A nanobody against holo-[acyl-carrier-protein] synthase from Deferribacter

The nanobody covers a largely helical surface of Deferribacter holo-[acyl-carrier-protein] synthase, where lysines and an arginine surround aromatic and aliphatic side chains beside a short stretch of strand. All structures and binding outcomes described here are computed, not measured.

Target sequence: MLGCDIIEISRIKKAYLKYGEKFLDKILSNTEKKIFMEKEGSKYFYLAGRFAAKEAVVKCEDKKILSYTNIEILNSKTGKPFVKIKGVVRDDLKISISHSKDYAIAVCAKL

Starting nanobody: EVQLVESGGGVVQPGGSLRLSCVASRITRRIYFVAWYRQTPGNQRDWLATIFGSVFIDYADSVKGRFTVSRDNAKNTVYLQMNSLRPEDTALYYCRDENDDYWGQGTLVTVSS

Predicted complex (target, then binder):
């Protein structure tokens, strides 16, 4: 099963500037929000990438996911992305995130 | 360029329900960031609700609990479900693409006994 999503980074930035913390609280887990807050010049790339990745995970998963904050996209010590859902690492879900200047894209594969 | 088309307006009795639709005319682009507004004659457009993607949804206090926004990505459509309608909900209802600032033409909702 495959899931894919692409989003313009400017859409994410505009929504964040309009809704602030309220927007973050619907998308990011507490761990991911801390990472977002530590970024300066790349925070919208991060936020757009995480949004696209969570959309891709939802498209890839057969079970309904109630909240994006329950889907965590984190990096291992080597920098490799991995997925947790409701606190459980999902090794069966492989995720890849890429950016251009204007877009973030994510792909999720269930092996 | 994206054009938004609202539909689903009509005449309804107080307490009734209507579902409005907002469809992008150009299929190649998914509408992510959409808001609903309404306007009565002589007044500015009032914000009602916003949806970004599938999970971020916000409502004006005046409609919270009565109106629900949702989306169907397969149809590239955003909906406004309006319940428990009141005469003061009579207005021209617009959807707007909040990213590119495009407005639809509006759909009229009349609530009268």
């Amino acid at each position: 099963m495959l899931g894919c999503d692409i989003i313009e980074i400017s859409r994410i930035k505009k929504a964040y500037l309009k809704y602030g913390e309220k927007f973050l609280d619907k998308i990011l887990s507490n761990t991911e929000k801390k990472i977002f807050m530590e970024k300066e010049g790349s925070k919208y790339f991060y936020l757009a990438g995480r949004f696209a990745a969570k959309e891709a995970v939802v498209k890839c998963e057969d079970k309904k996911i109630l909240s994006y904050t329950n889907i965590e996209i984190l990096n291992s010590k080597t920098g490799k992305p991995f997925v947790k859902i409701k606190g459980v690492v999902r090794d069966d879900l492989k995720i890849s995130i890429s950016h251009s200047k204007d877009y973030a894209i994510a792909v999720c594969a269930k092996l | 360029e994206v054009q938004l088309v609202e539909s689903g307006g009509g005449v309804v009795q107080p307490g009734g329900s209507l579902r409005l639709s907002c469809v992008a005319s150009r299929i190649t682009r998914r509408i992510y960031f959409v808001a609903w507004y309404r306007q009565t004659p002589g007044n500015q457009r009032d914000w009602l609700a916003t949806i970004f993607g599938s999970v971020f949804i916000d409502y004006a206090d005046s409609v919270k609990g009565r109106f629900t926004v949702s989306r169907d990505n397969a149809k590239n459509t955003v909906y406004l479900q309006m319940n428990s309608l009141r005469p003061e909900d009579t207005a021209l209802y617009y959807c707007r693409d909040e990213n590119d600032d495009y407005w639809g033409q509006g759909t009229l909702v009349t609530v009268s006994s």

Residues are numbered sequentially along each chain, not by an antibody scheme. Every edit is in the nanobody, and each mutant is made from and compared with the baseline, the best design up to that point.

The first mutant, F52Y, alters a CDR2 phenylalanine that lies among target I7, R11, I12, A15, F23 and F51. Predicted binding is greatly reduced, and no reliable complex emerges. The added hydroxyl probably finds neither room nor a partner in this mostly nonpolar pocket.

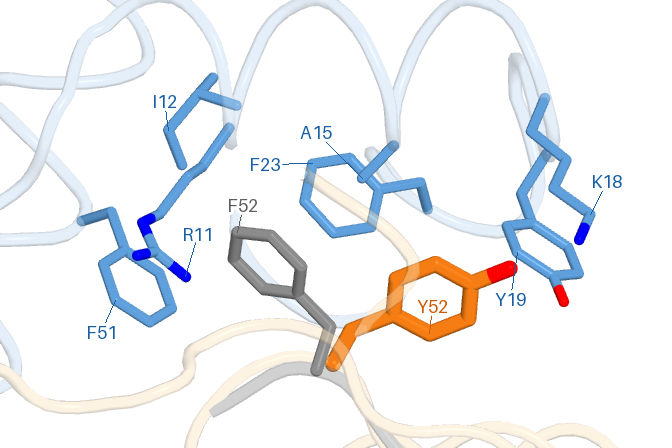
F52Y overlaid on the baseline pose near target I12, A15, F23 and F51, with the old side chain gray, the new one orange and target residues blue. These views use one predicted model apiece and draw its polar contacts as dashes; some don't hold up in repeat predictions, and the text doesn't count them.

D97Y/N99V changes CDR3, where D97 has no lasting contact and N99 rests on target R11 and makes a backbone hydrogen bond with K14. The pair is expected to hurt badly. The mutant cannot be placed with confidence, and neither edit can be singled out.

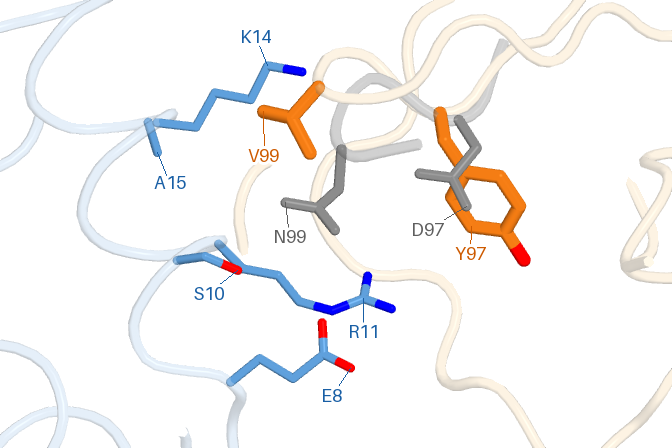
N99V and D97Y overlaid on the baseline pose near target S10, R11 and K14.

Y32N/F33P/V55L spans two loops. In CDR1, Y32 hydrogen-bonds to target D5 and lies against I7, R11 and F51, while F33 covers target K14, A15 and Y19; in CDR2, V55 touches target Y68. Predicted binding is reduced and the pose becomes uncertain. Removing two aromatic rings together may cost too much packing at this stage.

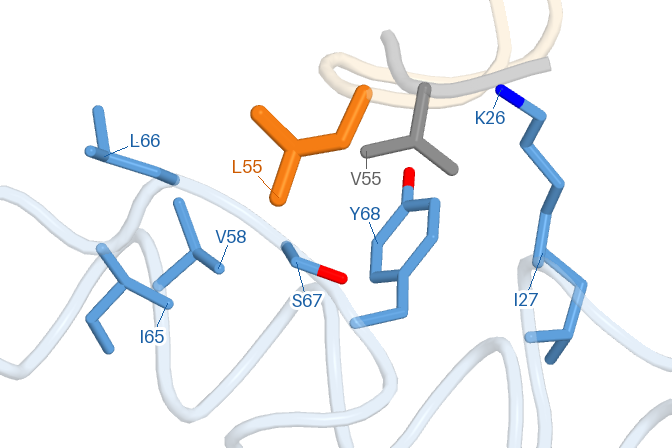
V55L near target I27, V58, I65 and Y68.

F33M/G53P replaces that same ring at 33, along with a glycine that only grazes target F51 and E55. The prediction is much weaker binding, without a dependable pose. Proline may distort the CDR2 turn, although the methionine could also contribute.

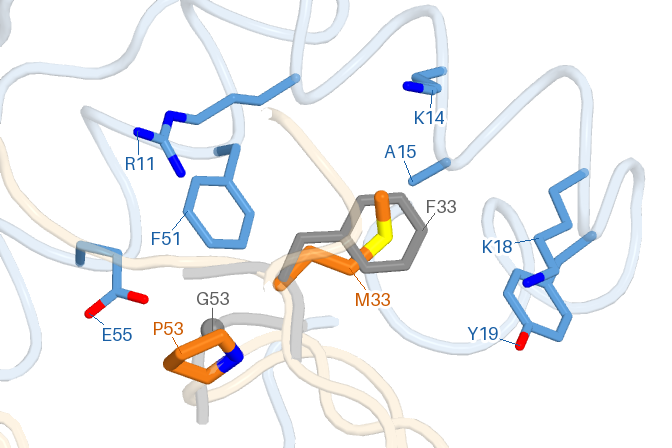
F33M and G53P overlaid on the baseline pose near target A15, Y19, F51 and E55.

F52D/F56W changes the pocket phenylalanine and a second one, which lies against target Y19, K22, F23 and K26. Predicted binding falls steeply, and the binder has no settled position. Burying a carboxylate among nonpolar groups is a likely cause, so little can be concluded about the tryptophan.

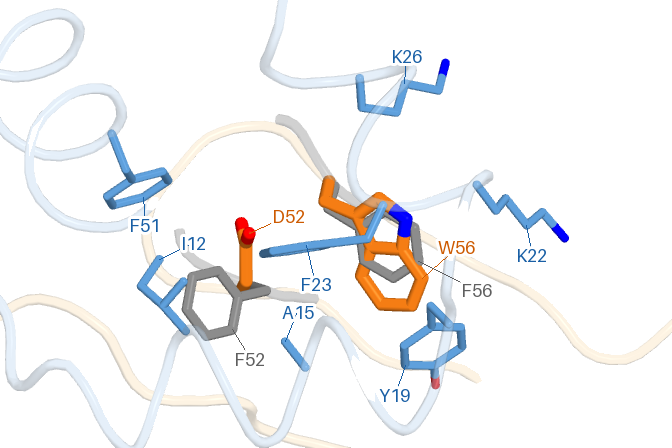
F52D and F56W overlaid on the baseline pose near target I12, Y19, F23 and F51.

V55G removes the side chain that meets target Y68. This edit is expected to hurt severely, and it leaves no trustworthy pose. Glycine presumably gives up a hydrophobic contact and also loosens the loop.

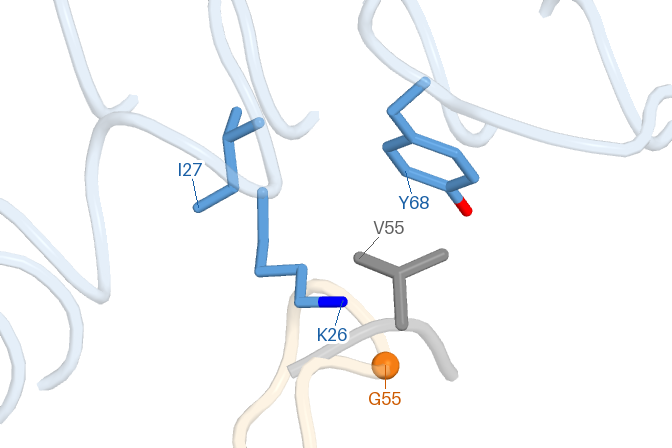
V55G overlaid on the baseline pose near target K26, I27 and Y68.

V55L lengthens that same side chain beside target Y68. Predicted binding is improved, and this mutant becomes the baseline. The leucine reaches target I65, L66, S67 and Y68, and both it and the neighboring S54 form backbone hydrogen bonds with Y68. It seems to fill a hydrophobic patch that valine only borders, which suggests that the earlier Y32N/F33P/V55L suffered from its CDR1 edits.

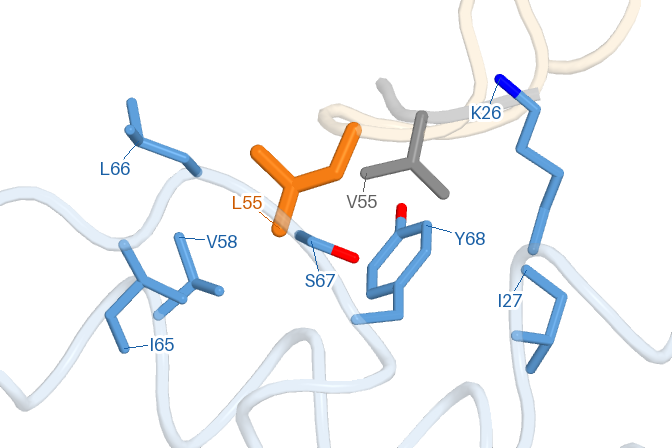
V55L near target I65, L66, S67 and Y68.

T50I/I57L/D58N alters the flanks of CDR2. T50 lies against target Y19 and hydrogen-bonds to it, I57 brushes target K26, and D58 forms a salt bridge with target K22. The combination is expected to hurt. I50 scarcely reaches the tyrosine, and L57 and N58 make no stable contact. The lost polar pairings plausibly account for the decline, though their shares cannot be separated.

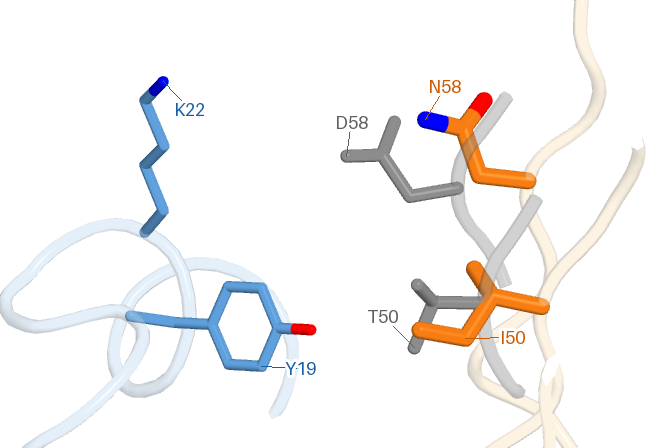
T50I and D58N near target Y19 and K22.

L55G/E98D removes the leucine lying along target I65 to Y68 and shortens the CDR3 glutamate that pairs with target K18. Predicted binding is sharply reduced, with no credible complex. Since glycine at 55 is damaging even alone, it is the likelier cause.

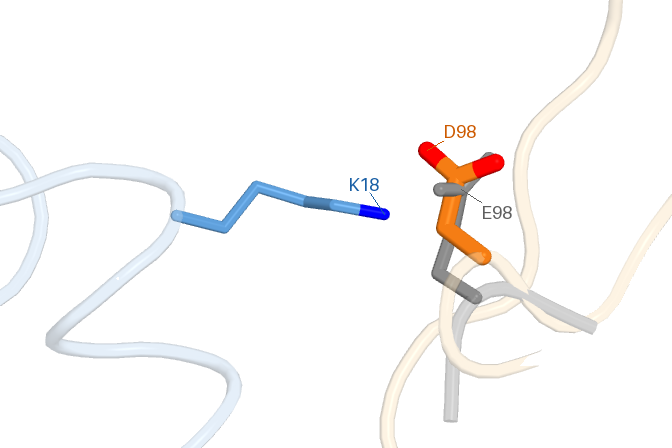
E98D overlaid on the baseline pose near target K18.

R29L/G53A removes a CDR1 arginine close to the like-charged target R11 and adds a methyl group where glycine skims target F51, E55 and Y68. A large loss of binding is predicted, and the pose is unresolved. Any relief of repulsion is not enough; the turn at 53 may need glycine's small size or flexibility.

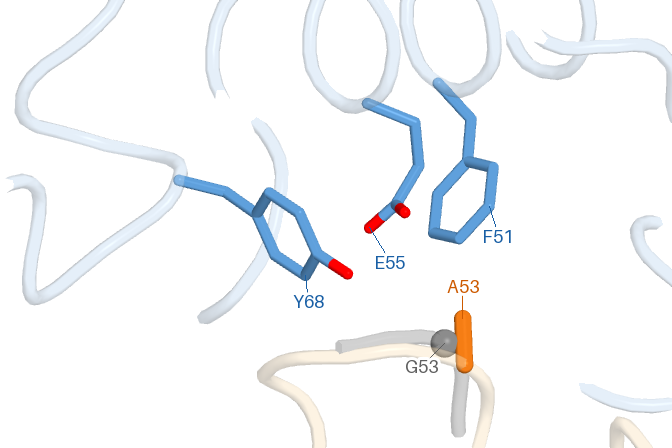
G53A near target F51, E55 and Y68.

Y32N, now on its own, replaces the tyrosine that hydrogen-bonds to target D5 and sits against I7 and F51. Predicted binding is essentially unchanged, and the baseline stays. The asparagine makes only glancing contact with target I7 and R11, so the ring apparently contributes less than its contacts suggest.

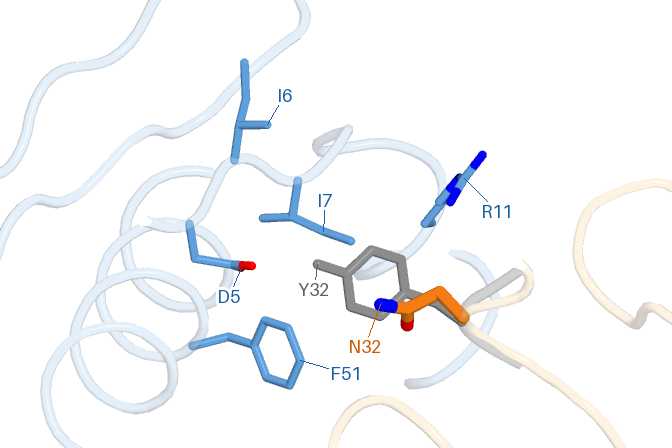
Y32N near target D5, I7, R11 and F51.

S54A/E98D/N99Y edits three polar residues. S54 hydrogen-bonds to target E55 and Y68, E98 pairs with target K18, and N99 hydrogen-bonds to target R11 and K14. Together the edits are expected to hurt considerably. A54 has only backbone hydrogen bonds, D98 keeps the salt bridge, and Y99 lies on target S10 and R11. Losing the serine hydroxyl may matter, but the contacts do not explain so large a drop.

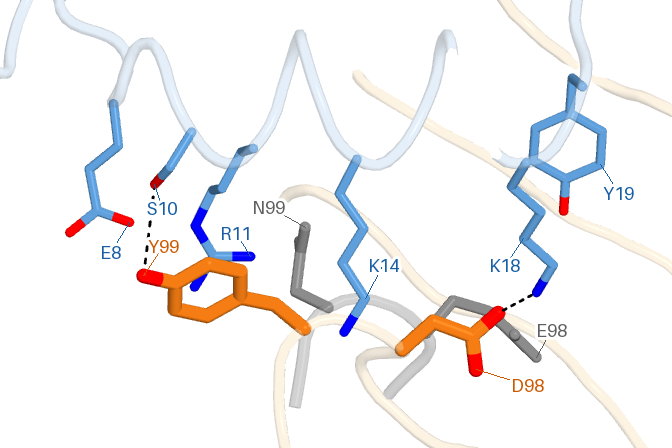
N99Y and E98D near target S10, R11, K14 and K18.

N99L/D100S changes the same asparagine, on target R11 and K14, and an aspartate that barely reaches K14. These edits are expected to help, and both are carried forward. L99 lies against target R11, K14 and A15 and keeps the backbone hydrogen bond, S100 makes no persistent contact, and D97 gains a salt bridge with target R11. Leucine may suit the aliphatic stems of these basic residues. It is not tested alone, however, and the mutants with valine or tyrosine here show no such benefit.

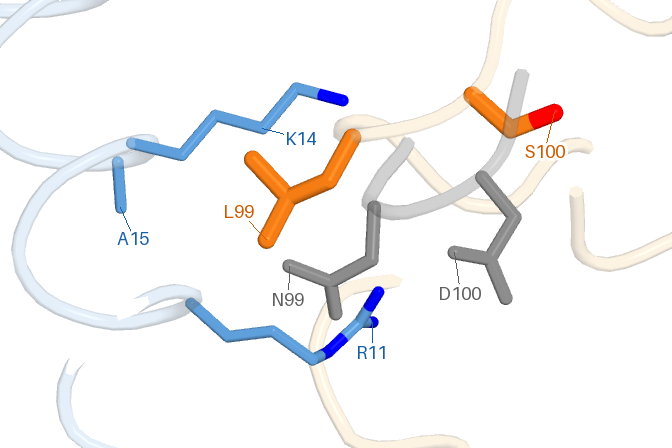
N99L and D100S near target R11, K14 and A15.

F52Y/L55D/F56Q alters three hydrophobic CDR2 residues. In this baseline F52 contacts target F23, I27 and F51, L55 contacts target V58, I65, S67 and Y68, and F56 contacts target K26. Predicted binding is far poorer, and no convincing pose is found. Polar groups probably disrupt the hydrophobic center of the interface, as F52Y alone already suggests.

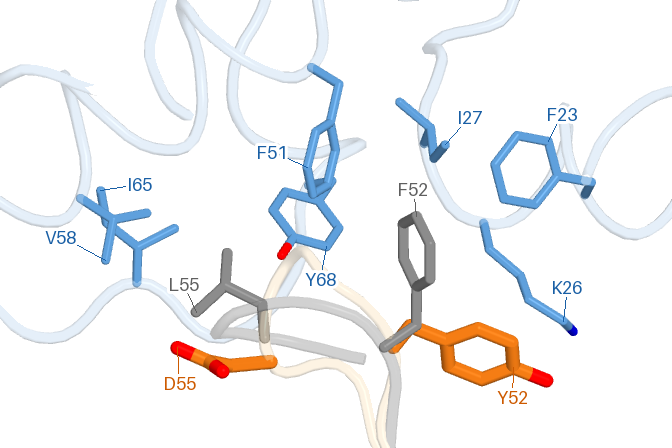
F52Y and L55D overlaid on the baseline pose near target F23, F51, V58 and Y68.

F52H/S54H/D97E replaces the pocket phenylalanine, the serine bonded to target E55 and Y68, and the aspartate paired with target R11. Binding is predicted to be much reduced, and the placement is unreliable. A polar ring at 52 is again a suspect, though either other edit could add to the loss.

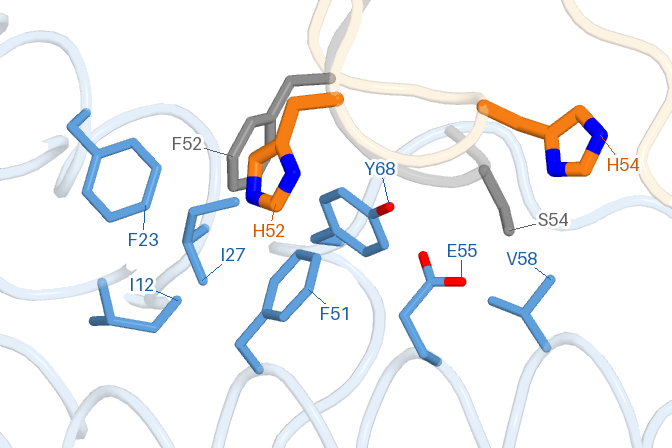
F52H and S54H near target F23, F51, E55 and Y68.

G53H/E98Y puts rings in place of the glycine near target F51, E55 and Y68 and the glutamate hydrogen-bonded to target K18 and Y19. This is expected to hurt greatly. Yet H53 hydrogen-bonds to target D5 and presses against F51 and E55, and Y98 lies on target K18 and Y19, while L99 loses its contact with target A15 and its hydrogen bond to K14. Strain in the turn or the loss of an acid beside a lysine may outweigh the new packing.

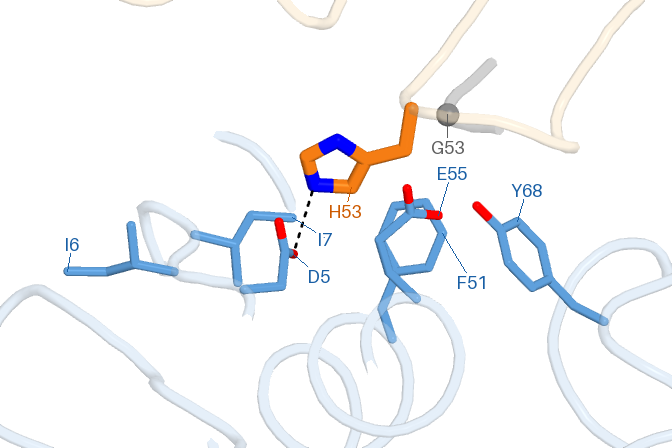
G53H near target D5, F51, E55 and Y68.

Y32E/F33P/E98D changes Y32, now against target I7 and R11, F33, on target A15 and Y19, and E98, beside target K18 and Y19. Predicted binding is improved, and all three edits are kept. E32 makes a backbone hydrogen bond with target R11, P33 rests on target Y19, and D98 forms a salt bridge with target K18, while F52 regains target I12 and A15. Added negative charge may suit this basic surface, and a smaller CDR1 may let F52 seat better. No single edit earns the credit, since F33P and E98D also occur in weaker mutants.

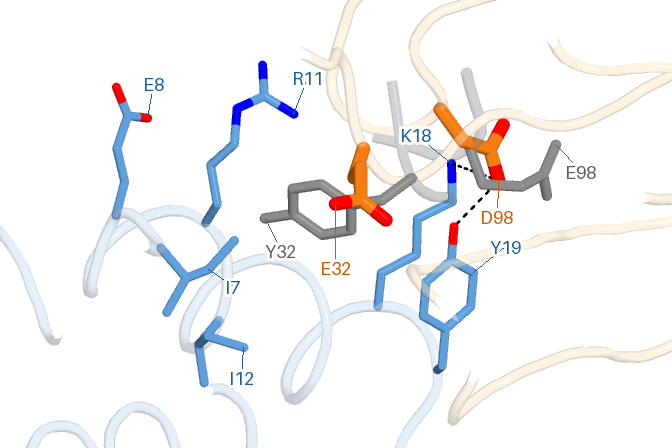
E98D and Y32E near target I7, R11, K18 and Y19.

The best design overall is therefore Y32E/F33P/V55L/E98D/N99L/D100S. It has a confidently modelled interface and is predicted to bind far better than the starting nanobody.

Final sequence: EVQLVESGGGVVQPGGSLRLSCVASRITRRIEPVAWYRQTPGNQRDWLATIFGSLFIDYADSVKGRFTVSRDNAKNTVYLQMNSLRPEDTALYYCRDDLSDYWGQGTLVTVSS

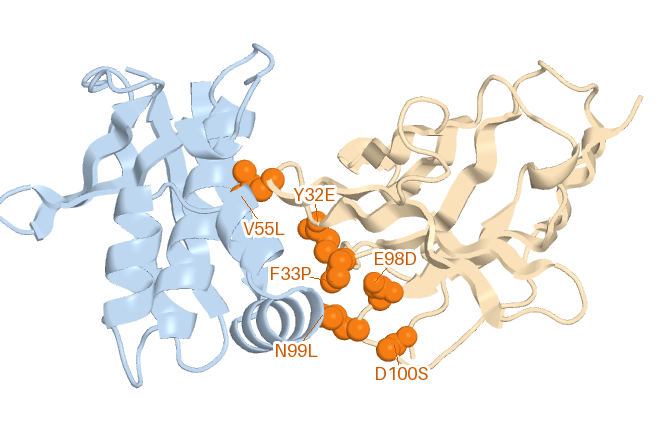
The final complex, with the target pale blue, the binder pale orange and side chains that differ from the start as orange spheres.

On this target, the predictions favor a hydrophobic CDR2 center, and the single edits give the firmest evidence for it: phenylalanine at 52, in the pocket of target I7, I12, A15, F23 and F51, and leucine at 55, which ends up among target I27, F51, K54, E55 and Y68. With less direct support, they favor keeping F56 against target Y19, K22, F23 and K26, glycine at 53, and serine at 54 to bond with target E55.

Around this center, the favored design matches the target's basic rim with aspartates, pairing D58 with target K22, D97 with target R11 and D98 with target K18, and lays L99 along target R11 and K14. Aromatic rings at 32 and 33 appear dispensable in the right combination. The predictions argue against polar groups at 52, glycine at 55 and, more tentatively, any side chain at 53 or the loss of those acids, even when a replacement makes more contacts.